# Designing a minibinder for an acyl carrier protein

The target is an acyl carrier protein from Actinomycetes.

Target sequence: MKAIDLDSLIEILIEHGERDEDMDDELTAEQRDVPLADLGFDSLGVFNATVRISEQYGVEIPYDDVVQAKTLDDIVTVVNKTLATQGN

Starting minibinder: NEDDEEDARRVEIRLDFLEDIIEEVEKRIRRARERGLEEEAERLREQGEEIIDIFEDRIKIQFPNIKEDLREVVREAFESARRRLRRAR

Structure prediction before any mutation:
Amino acid sequence: MKAIDLDSLIEILIEHGERDEDMDDELTAEQRDVPLADLGFDSLGVFNATVRISEQYGVEIPYDDVVQAKTLDDIVTVVNKTLATQGN
Amino acid sequence: NEDDEEDARRVEIRLDFLEDIIEEVEKRIRRARERGLEEEAERLREQGEEIIDIFEDRIKIQFPNIKEDLREVVREAFESARRRLRRAR
Repeated sequence: MKAIDLDSLIEILIEHGERDEDMDDELTAEQRDVPLADLGFDSLGVFNATVRISEQYGVEIPYDDVVQAKTLDDIVTVVNKTLATQGN
Repeated sequence: NEDDEEDARRVEIRLDFLEDIIEEVEKRIRRARERGLEEEAERLREQGEEIIDIFEDRIKIQFPNIKEDLREVVREAFESARRRLRRAR
């Protein structure tokens, strides 16, 4: 049914993710295994991003899973797991 | 028992996550005030209060049967977080 891919996640993060304003590079799919903290996302930024994703996809992403997500790939996995269990 | 211990661990993980978030809110508040952006600092404080409310509501929904000792720890953690936001400079 509904699924997020890495490019869609990156678009959401660019628009809504509250990345450290001192970062001056663009997020790219090549950074999928880079720790989120090294990409300029602190705990508040990650939390805000998951709220935006939850709103856009109509799901409630579990905080226990968000805490364990360390990379862009991890977030994609968590979101798709949530979509599979909460969606039709 | 095992269910009680697992619930306590899961609650503690959420409180730790909240603690990290509030620390980042405090840093952003201080940065905003150093730059003279008082309206932004107030928005950030309100955001932090809303986040605390969300965490509190979700813990009540997802862990409705935690023991009183753990419930008191949770209560104190939320009051501490709110106090930090009121005092953020």

All structures and binding outcomes here are computed, and none has been measured.

## 1. Position 20

Problem: What does p.Asp20Leu do in the binder's first helix?

Solution: The modelled interaction gets weaker than that of the starting design, our reference. Both side chains only graze target Ser43, so the contacts leave the loss unexplained.

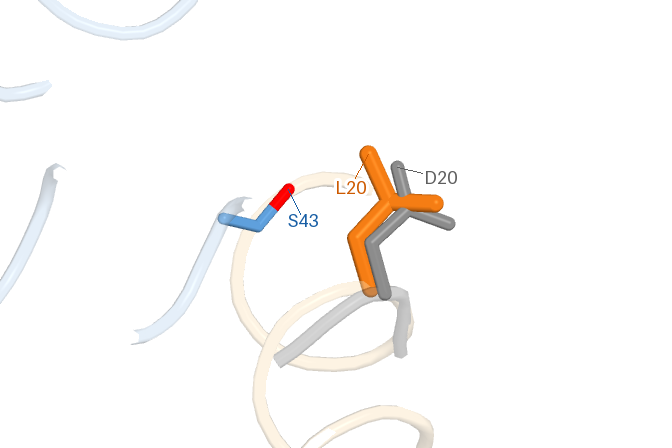
Round 1, p.Asp20Leu near target Ser43, with the old side chain gray, the new one orange and target residues blue. Dashes in these pictures mark polar contacts in a single prediction; the text counts only contacts that most of the models share.

## 2. Position 51

Problem: Can the second helix accommodate p.Ile51Asp?

Solution: The substitution is computed to be strongly unfavorable. Isoleucine rests against target Phe47, while aspartate yields no reliable pose. Burying a charge beside that ring is probably costly.

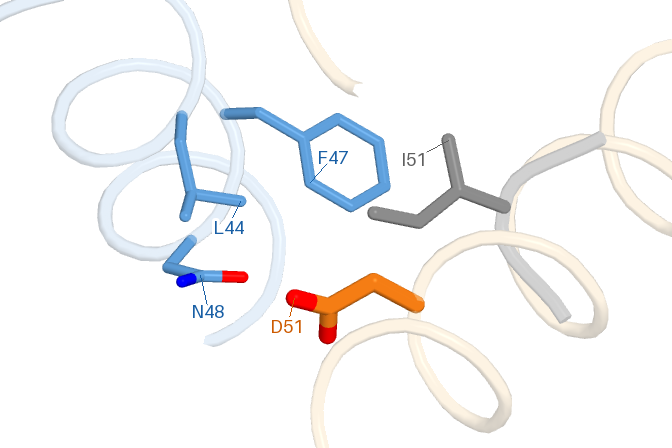
p.Ile51Asp with target Leu44, Phe47 and Asn48.

## 3. Position 17

Problem: How does p.Phe17Ile fare in the first helix?

Solution: The modelled interaction weakens. Phenylalanine touches target Phe47, Tyr63, Val66 and Val67, but isoleucine reaches only Tyr63 and Val67. It seems too small to span this hydrophobic patch.

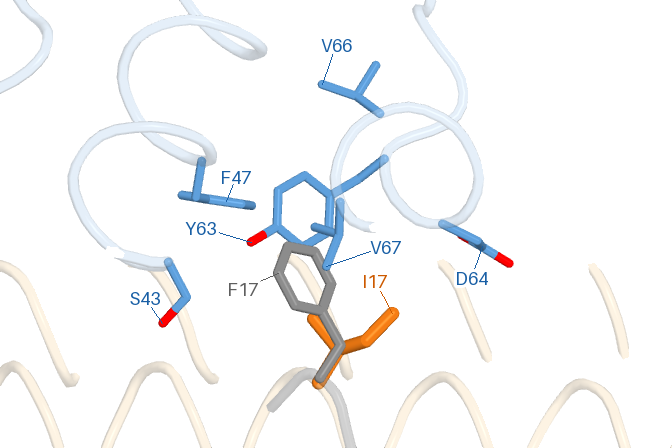
p.Phe17Ile with target Ser43, Phe47, Tyr63, Asp64, Val66 and Val67.

## 4. Position 25

Problem: What follows from p.Val25Glu, further along that helix?

Solution: It is computed to be unfavorable. Both residues meet target Leu44, which probably prefers a nonpolar neighbor. Binder Arg31 and Arg43 gain salt bridges, but binder Arg10 loses its bridge to target Asp64.

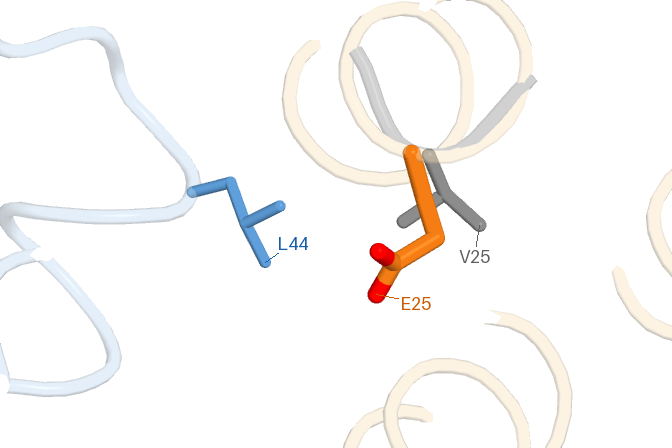
p.Val25Glu with target Leu44.

## 5. Position 14

Problem: What happens with p.Arg14Thr in the first helix?

Solution: The modelled interaction gets stronger, and this becomes the reference. Arginine only skims target Tyr63 and Asp64, whereas threonine settles against Tyr63. Binder Phe17 also reaches target Ser43, and binder Arg58 hydrogen-bonds to the backbone of target Ile61, suggesting a closer fit.

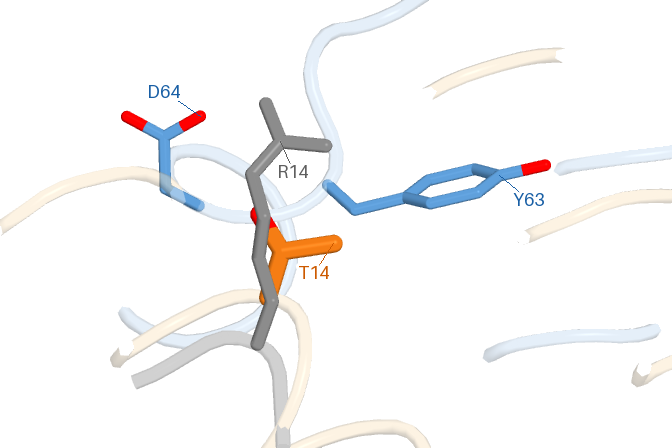
p.Arg14Thr with target Tyr63 and Asp64.

## 6. Position 17

Problem: Does the added hydroxyl of p.Phe17Tyr matter?

Solution: The modelled interaction is about unchanged, so the reference stands. Tyrosine gives up target Ser43 but keeps Phe47, Tyr63, Val66 and Val67. Either aromatic ring appears to cover the patch.

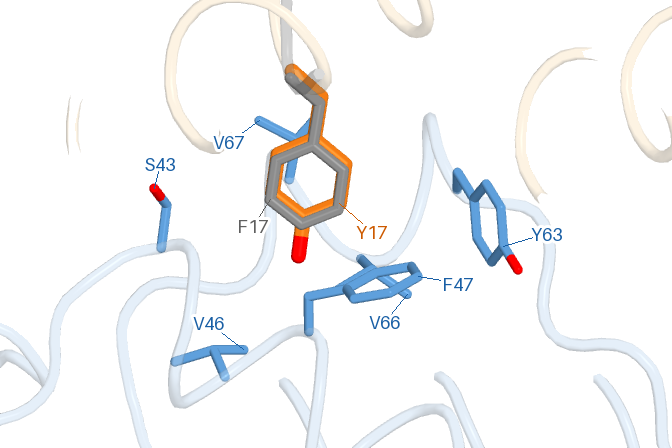
p.Phe17Tyr with target Ser43, Val46, Phe47, Tyr63, Val66 and Val67.

## 7. Position 58

Problem: What does p.Arg58Tyr do in the second helix?

Solution: It is computed to be favorable and joins the reference. Arginine's salt bridge to target Glu60 and hydrogen bond to the Ile61 backbone disappear. Tyrosine still lies against target Glu60 and Tyr63, adds Pro62 and hydrogen-bonds to the Tyr63 backbone. A rigid ring with a polar tip may suit this junction of loop and helix.

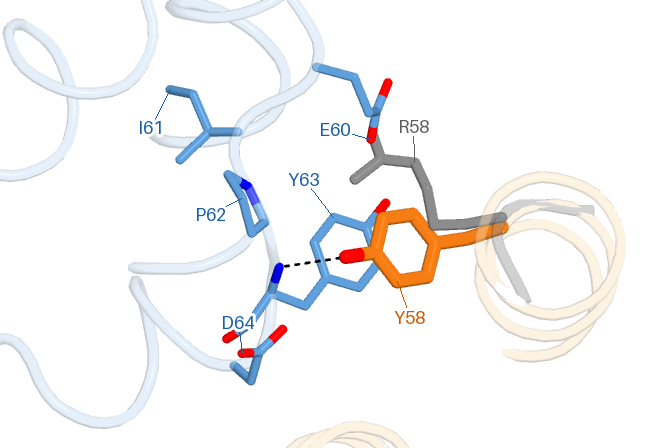
p.Arg58Tyr with target Glu60, Ile61, Pro62, Tyr63 and Asp64.

## 8. Position 25

Problem: What does the extra carbon of p.Val25Ile change?

Solution: It is computed to be neutral, and valine stays. Both branched, nonpolar side chains rest on target Leu44.

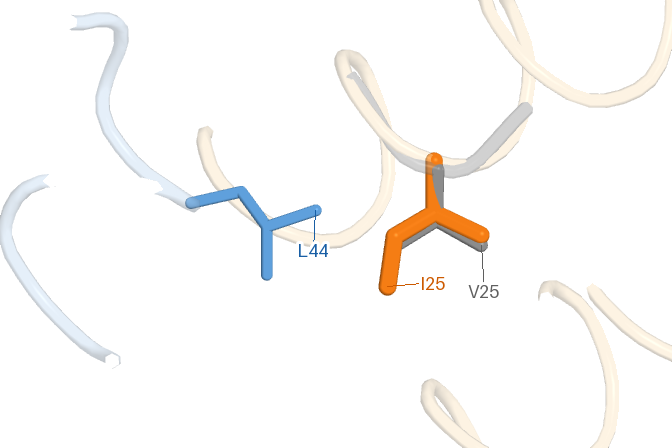
p.Val25Ile with target Leu44.

## 9. Position 17

Problem: How does the design respond to p.Phe17Ser?

Solution: The modelled interaction gets much weaker. Serine keeps target Val67 but loses Ser43, Phe47, Tyr63 and Val66. Binder Ile13 and Thr14 also lose their packing, despite gains elsewhere. As with isoleucine, the missing ring is the likely cause.

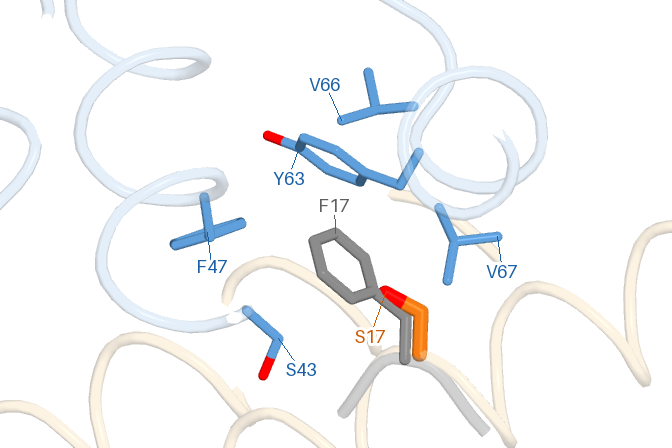
p.Phe17Ser with target Ser43, Phe47, Tyr63, Val66 and Val67.

## 10. Position 58

Problem: What comes of p.Tyr58Met?

Solution: The change is computed to be unfavorable. Methionine retains target Glu60 and Tyr63 but loses Pro62 and the backbone hydrogen bond. Like arginine, it is flexible and may fit less well than a ring.

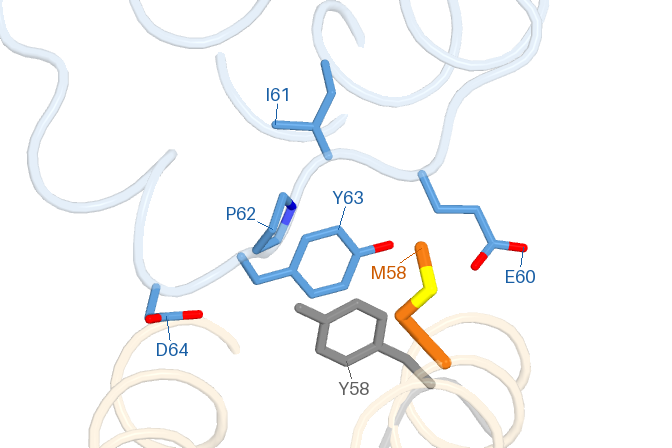
p.Tyr58Met with target Glu60, Ile61, Pro62, Tyr63 and Asp64.

## 11. Position 54

Problem: How does p.Ile54Thr affect the second helix's contribution?

Solution: The modelled interaction holds steady, and the reference is kept. Both residues only brush target Phe47 and Tyr63, so polarity may matter little here.

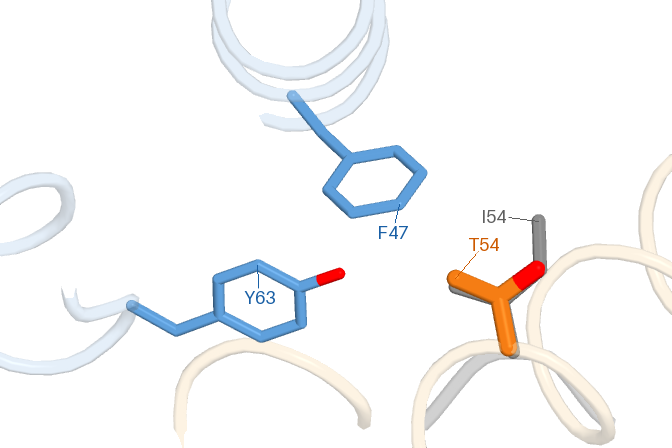
p.Ile54Thr with target Phe47 and Tyr63.

## 12. Position 28

Problem: What is the effect of p.Arg28Pro in the first helix?

Solution: It is computed to be highly unfavorable. Arginine forms salt bridges with target Glu18 and Asp42 and leans on Leu44, while proline gives no dependable pose. It removes the charge and probably distorts the helix too.

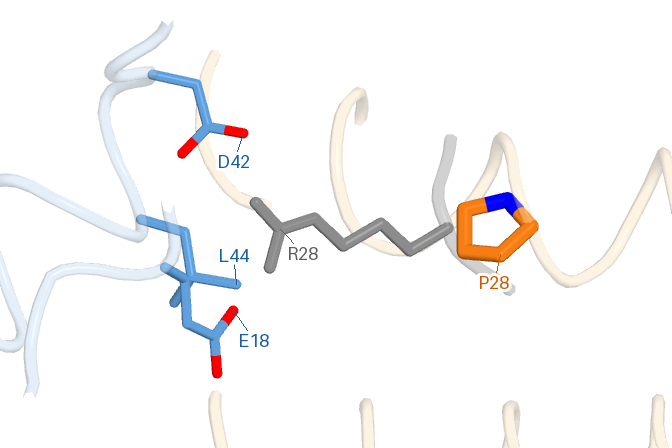
p.Arg28Pro with target Glu18, Asp42 and Leu44.

## 13. Position 13

Problem: Does swapping isomers, p.Ile13Leu, make a difference in the first helix?

Solution: The modelled interaction strengthens, giving a new reference. Leucine keeps isoleucine's contacts with target Asp64 and Val67 and adds Gln68. Branching further from the backbone plausibly extends its reach.

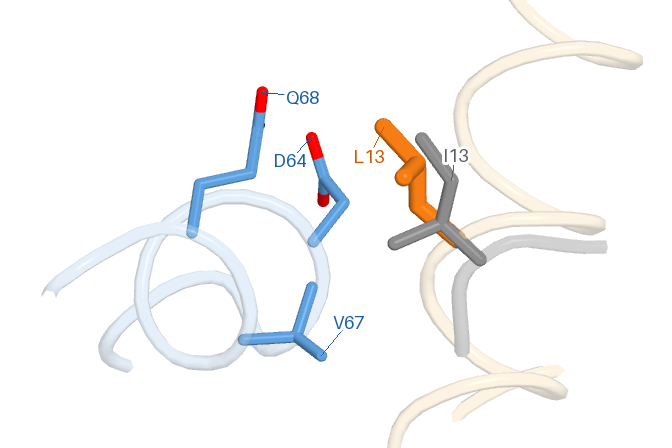
p.Ile13Leu with target Asp64, Val67 and Gln68.

## 14. Position 25

Problem: How does p.Val25Ile behave with Leu13 in place?

Solution: Again the computed effect is neutral, and valine remains. Contact with target Leu44 persists, while binder Ile54 slips off target Phe47 at no evident cost.

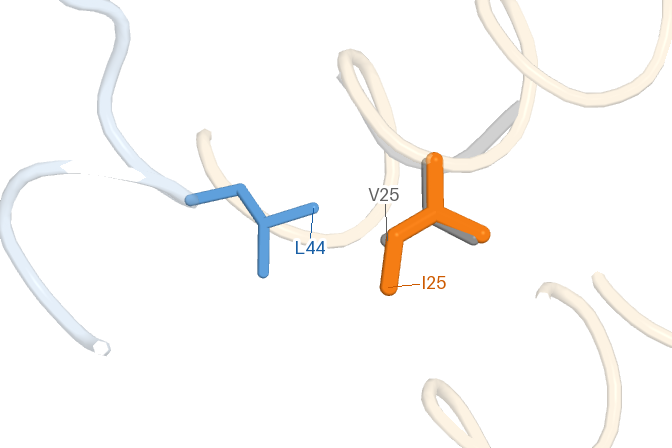
p.Val25Ile with target Leu44.

## 15. Position 28

Problem: What does p.Arg28Tyr bring?

Solution: The modelled interaction gets weaker. Tyrosine keeps target Leu44 and hydrogen-bonds to Asp42, but the salt bridges to Glu18 and Asp42 are gone. Binder Glu24 gains hydrogen bonds to the target backbone at Ser43 and Leu44, which apparently cannot replace the positive charge.

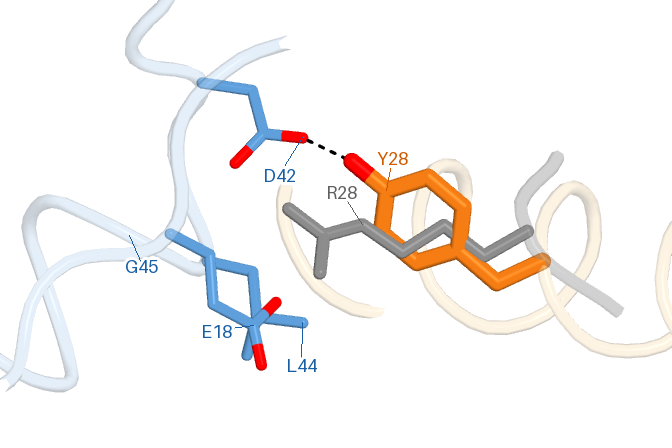
p.Arg28Tyr with target Glu18, Asp42, Leu44 and Gly45.

## 16. Position 35

Problem: What about p.Arg35Lys, late in the first helix?

Solution: The modelled interaction barely moves, leaving the reference as it is. In this background, neither residue makes lasting contact with the target.

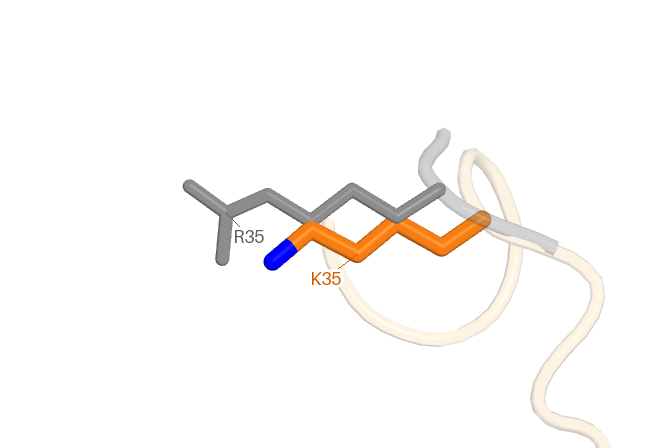
p.Arg35Lys, with no target residue close enough to be drawn.

## 17. Position 16

Problem: What does lengthening a first-helix acid, p.Asp16Glu, do?

Solution: It is computed to be neutral and is not kept. Either acid merely grazes target Val67.

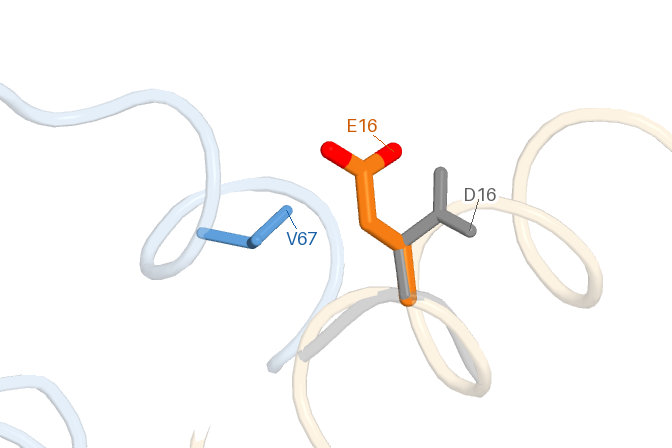
p.Asp16Glu with target Val67.

## 18. Position 51

Problem: How does p.Ile51Met compare with the reference?

Solution: It is computed to be unfavorable. Methionine keeps target Phe47 and adds Leu44, and binder Ile54 and Tyr58 gain contacts too. These gains do not explain the loss, though compact isoleucine may simply fit better.

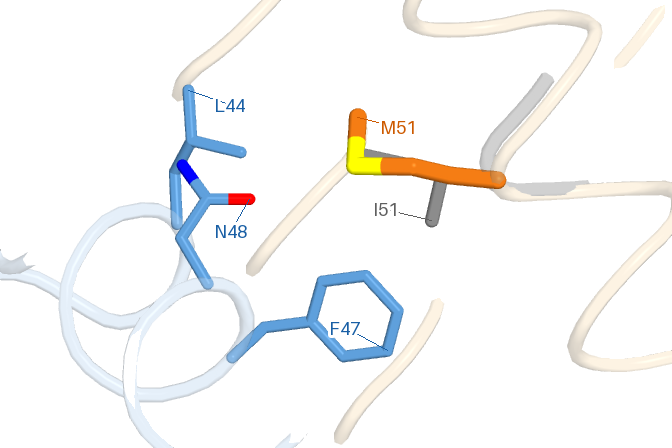
p.Ile51Met with target Leu44, Phe47 and Asn48.

## 19. Position 9

Problem: What does reversing a charge, p.Arg9Glu, do early in the first helix?

Solution: The modelled interaction stays much the same, as does the reference. Arginine hardly reaches target Gln68, and glutamate makes no persistent contact.

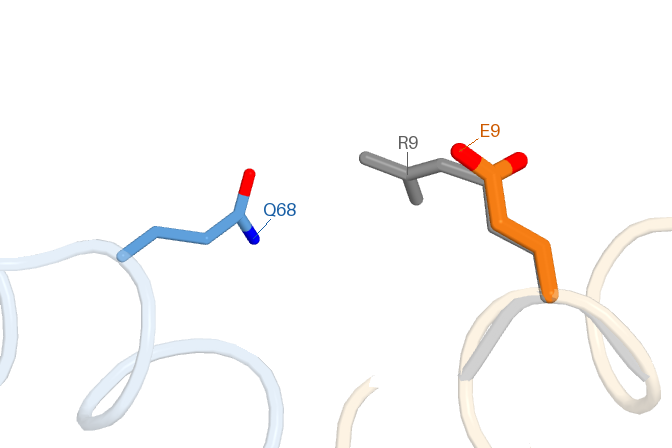
p.Arg9Glu with target Gln68.

## What this target wants from a binder

The best design carries p.Ile13Leu + p.Arg14Thr + p.Arg58Tyr. Its modelled interaction is much stronger than the starting design's, and its interface is predicted with confidence.

Final sequence: NEDDEEDARRVELTLDFLEDIIEEVEKRIRRARERGLEEEAERLREQGEEIIDIFEDYIKIQFPNIKEDLREVVREAFESARRRLRRAR

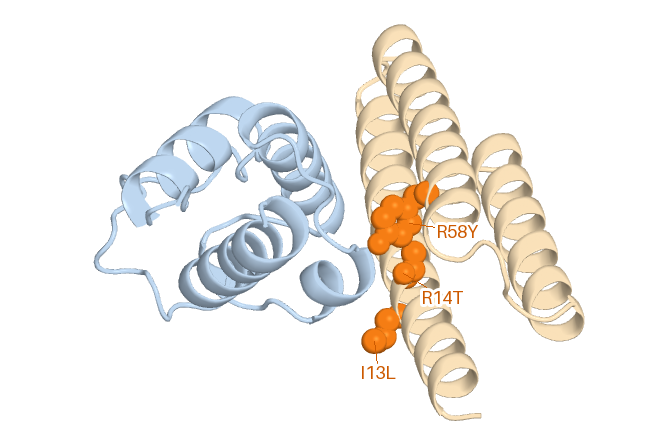
The final complex, with the target pale blue, the binder pale orange and side chains that differ from the start as orange spheres.

The predictions favor a hydrophobic center: an aromatic ring at binder position 17 over target Phe47, Tyr63, Val66 and Val67, isoleucine at 51 against target Phe47, and valine or isoleucine at 25 against target Leu44. Binder Ile21 and Phe55 also pack here, though neither is varied.

Around that center, they favor binder Leu13 along target Asp64, Val67 and Gln68, Thr14 against target Tyr63, and Tyr58 bonding to that residue's backbone. Binder Arg28 pairs with target Glu18 and Asp42, and the unvaried Arg10 with target Asp64. Binder positions 9, 16, 35 and 54 tolerate the substitutions tried.

The predictions argue against losing the ring at binder position 17, placing acids at 25 or 51, putting methionine at 51 or 58 or leucine at 20, and replacing Arg28 with tyrosine or, especially, proline.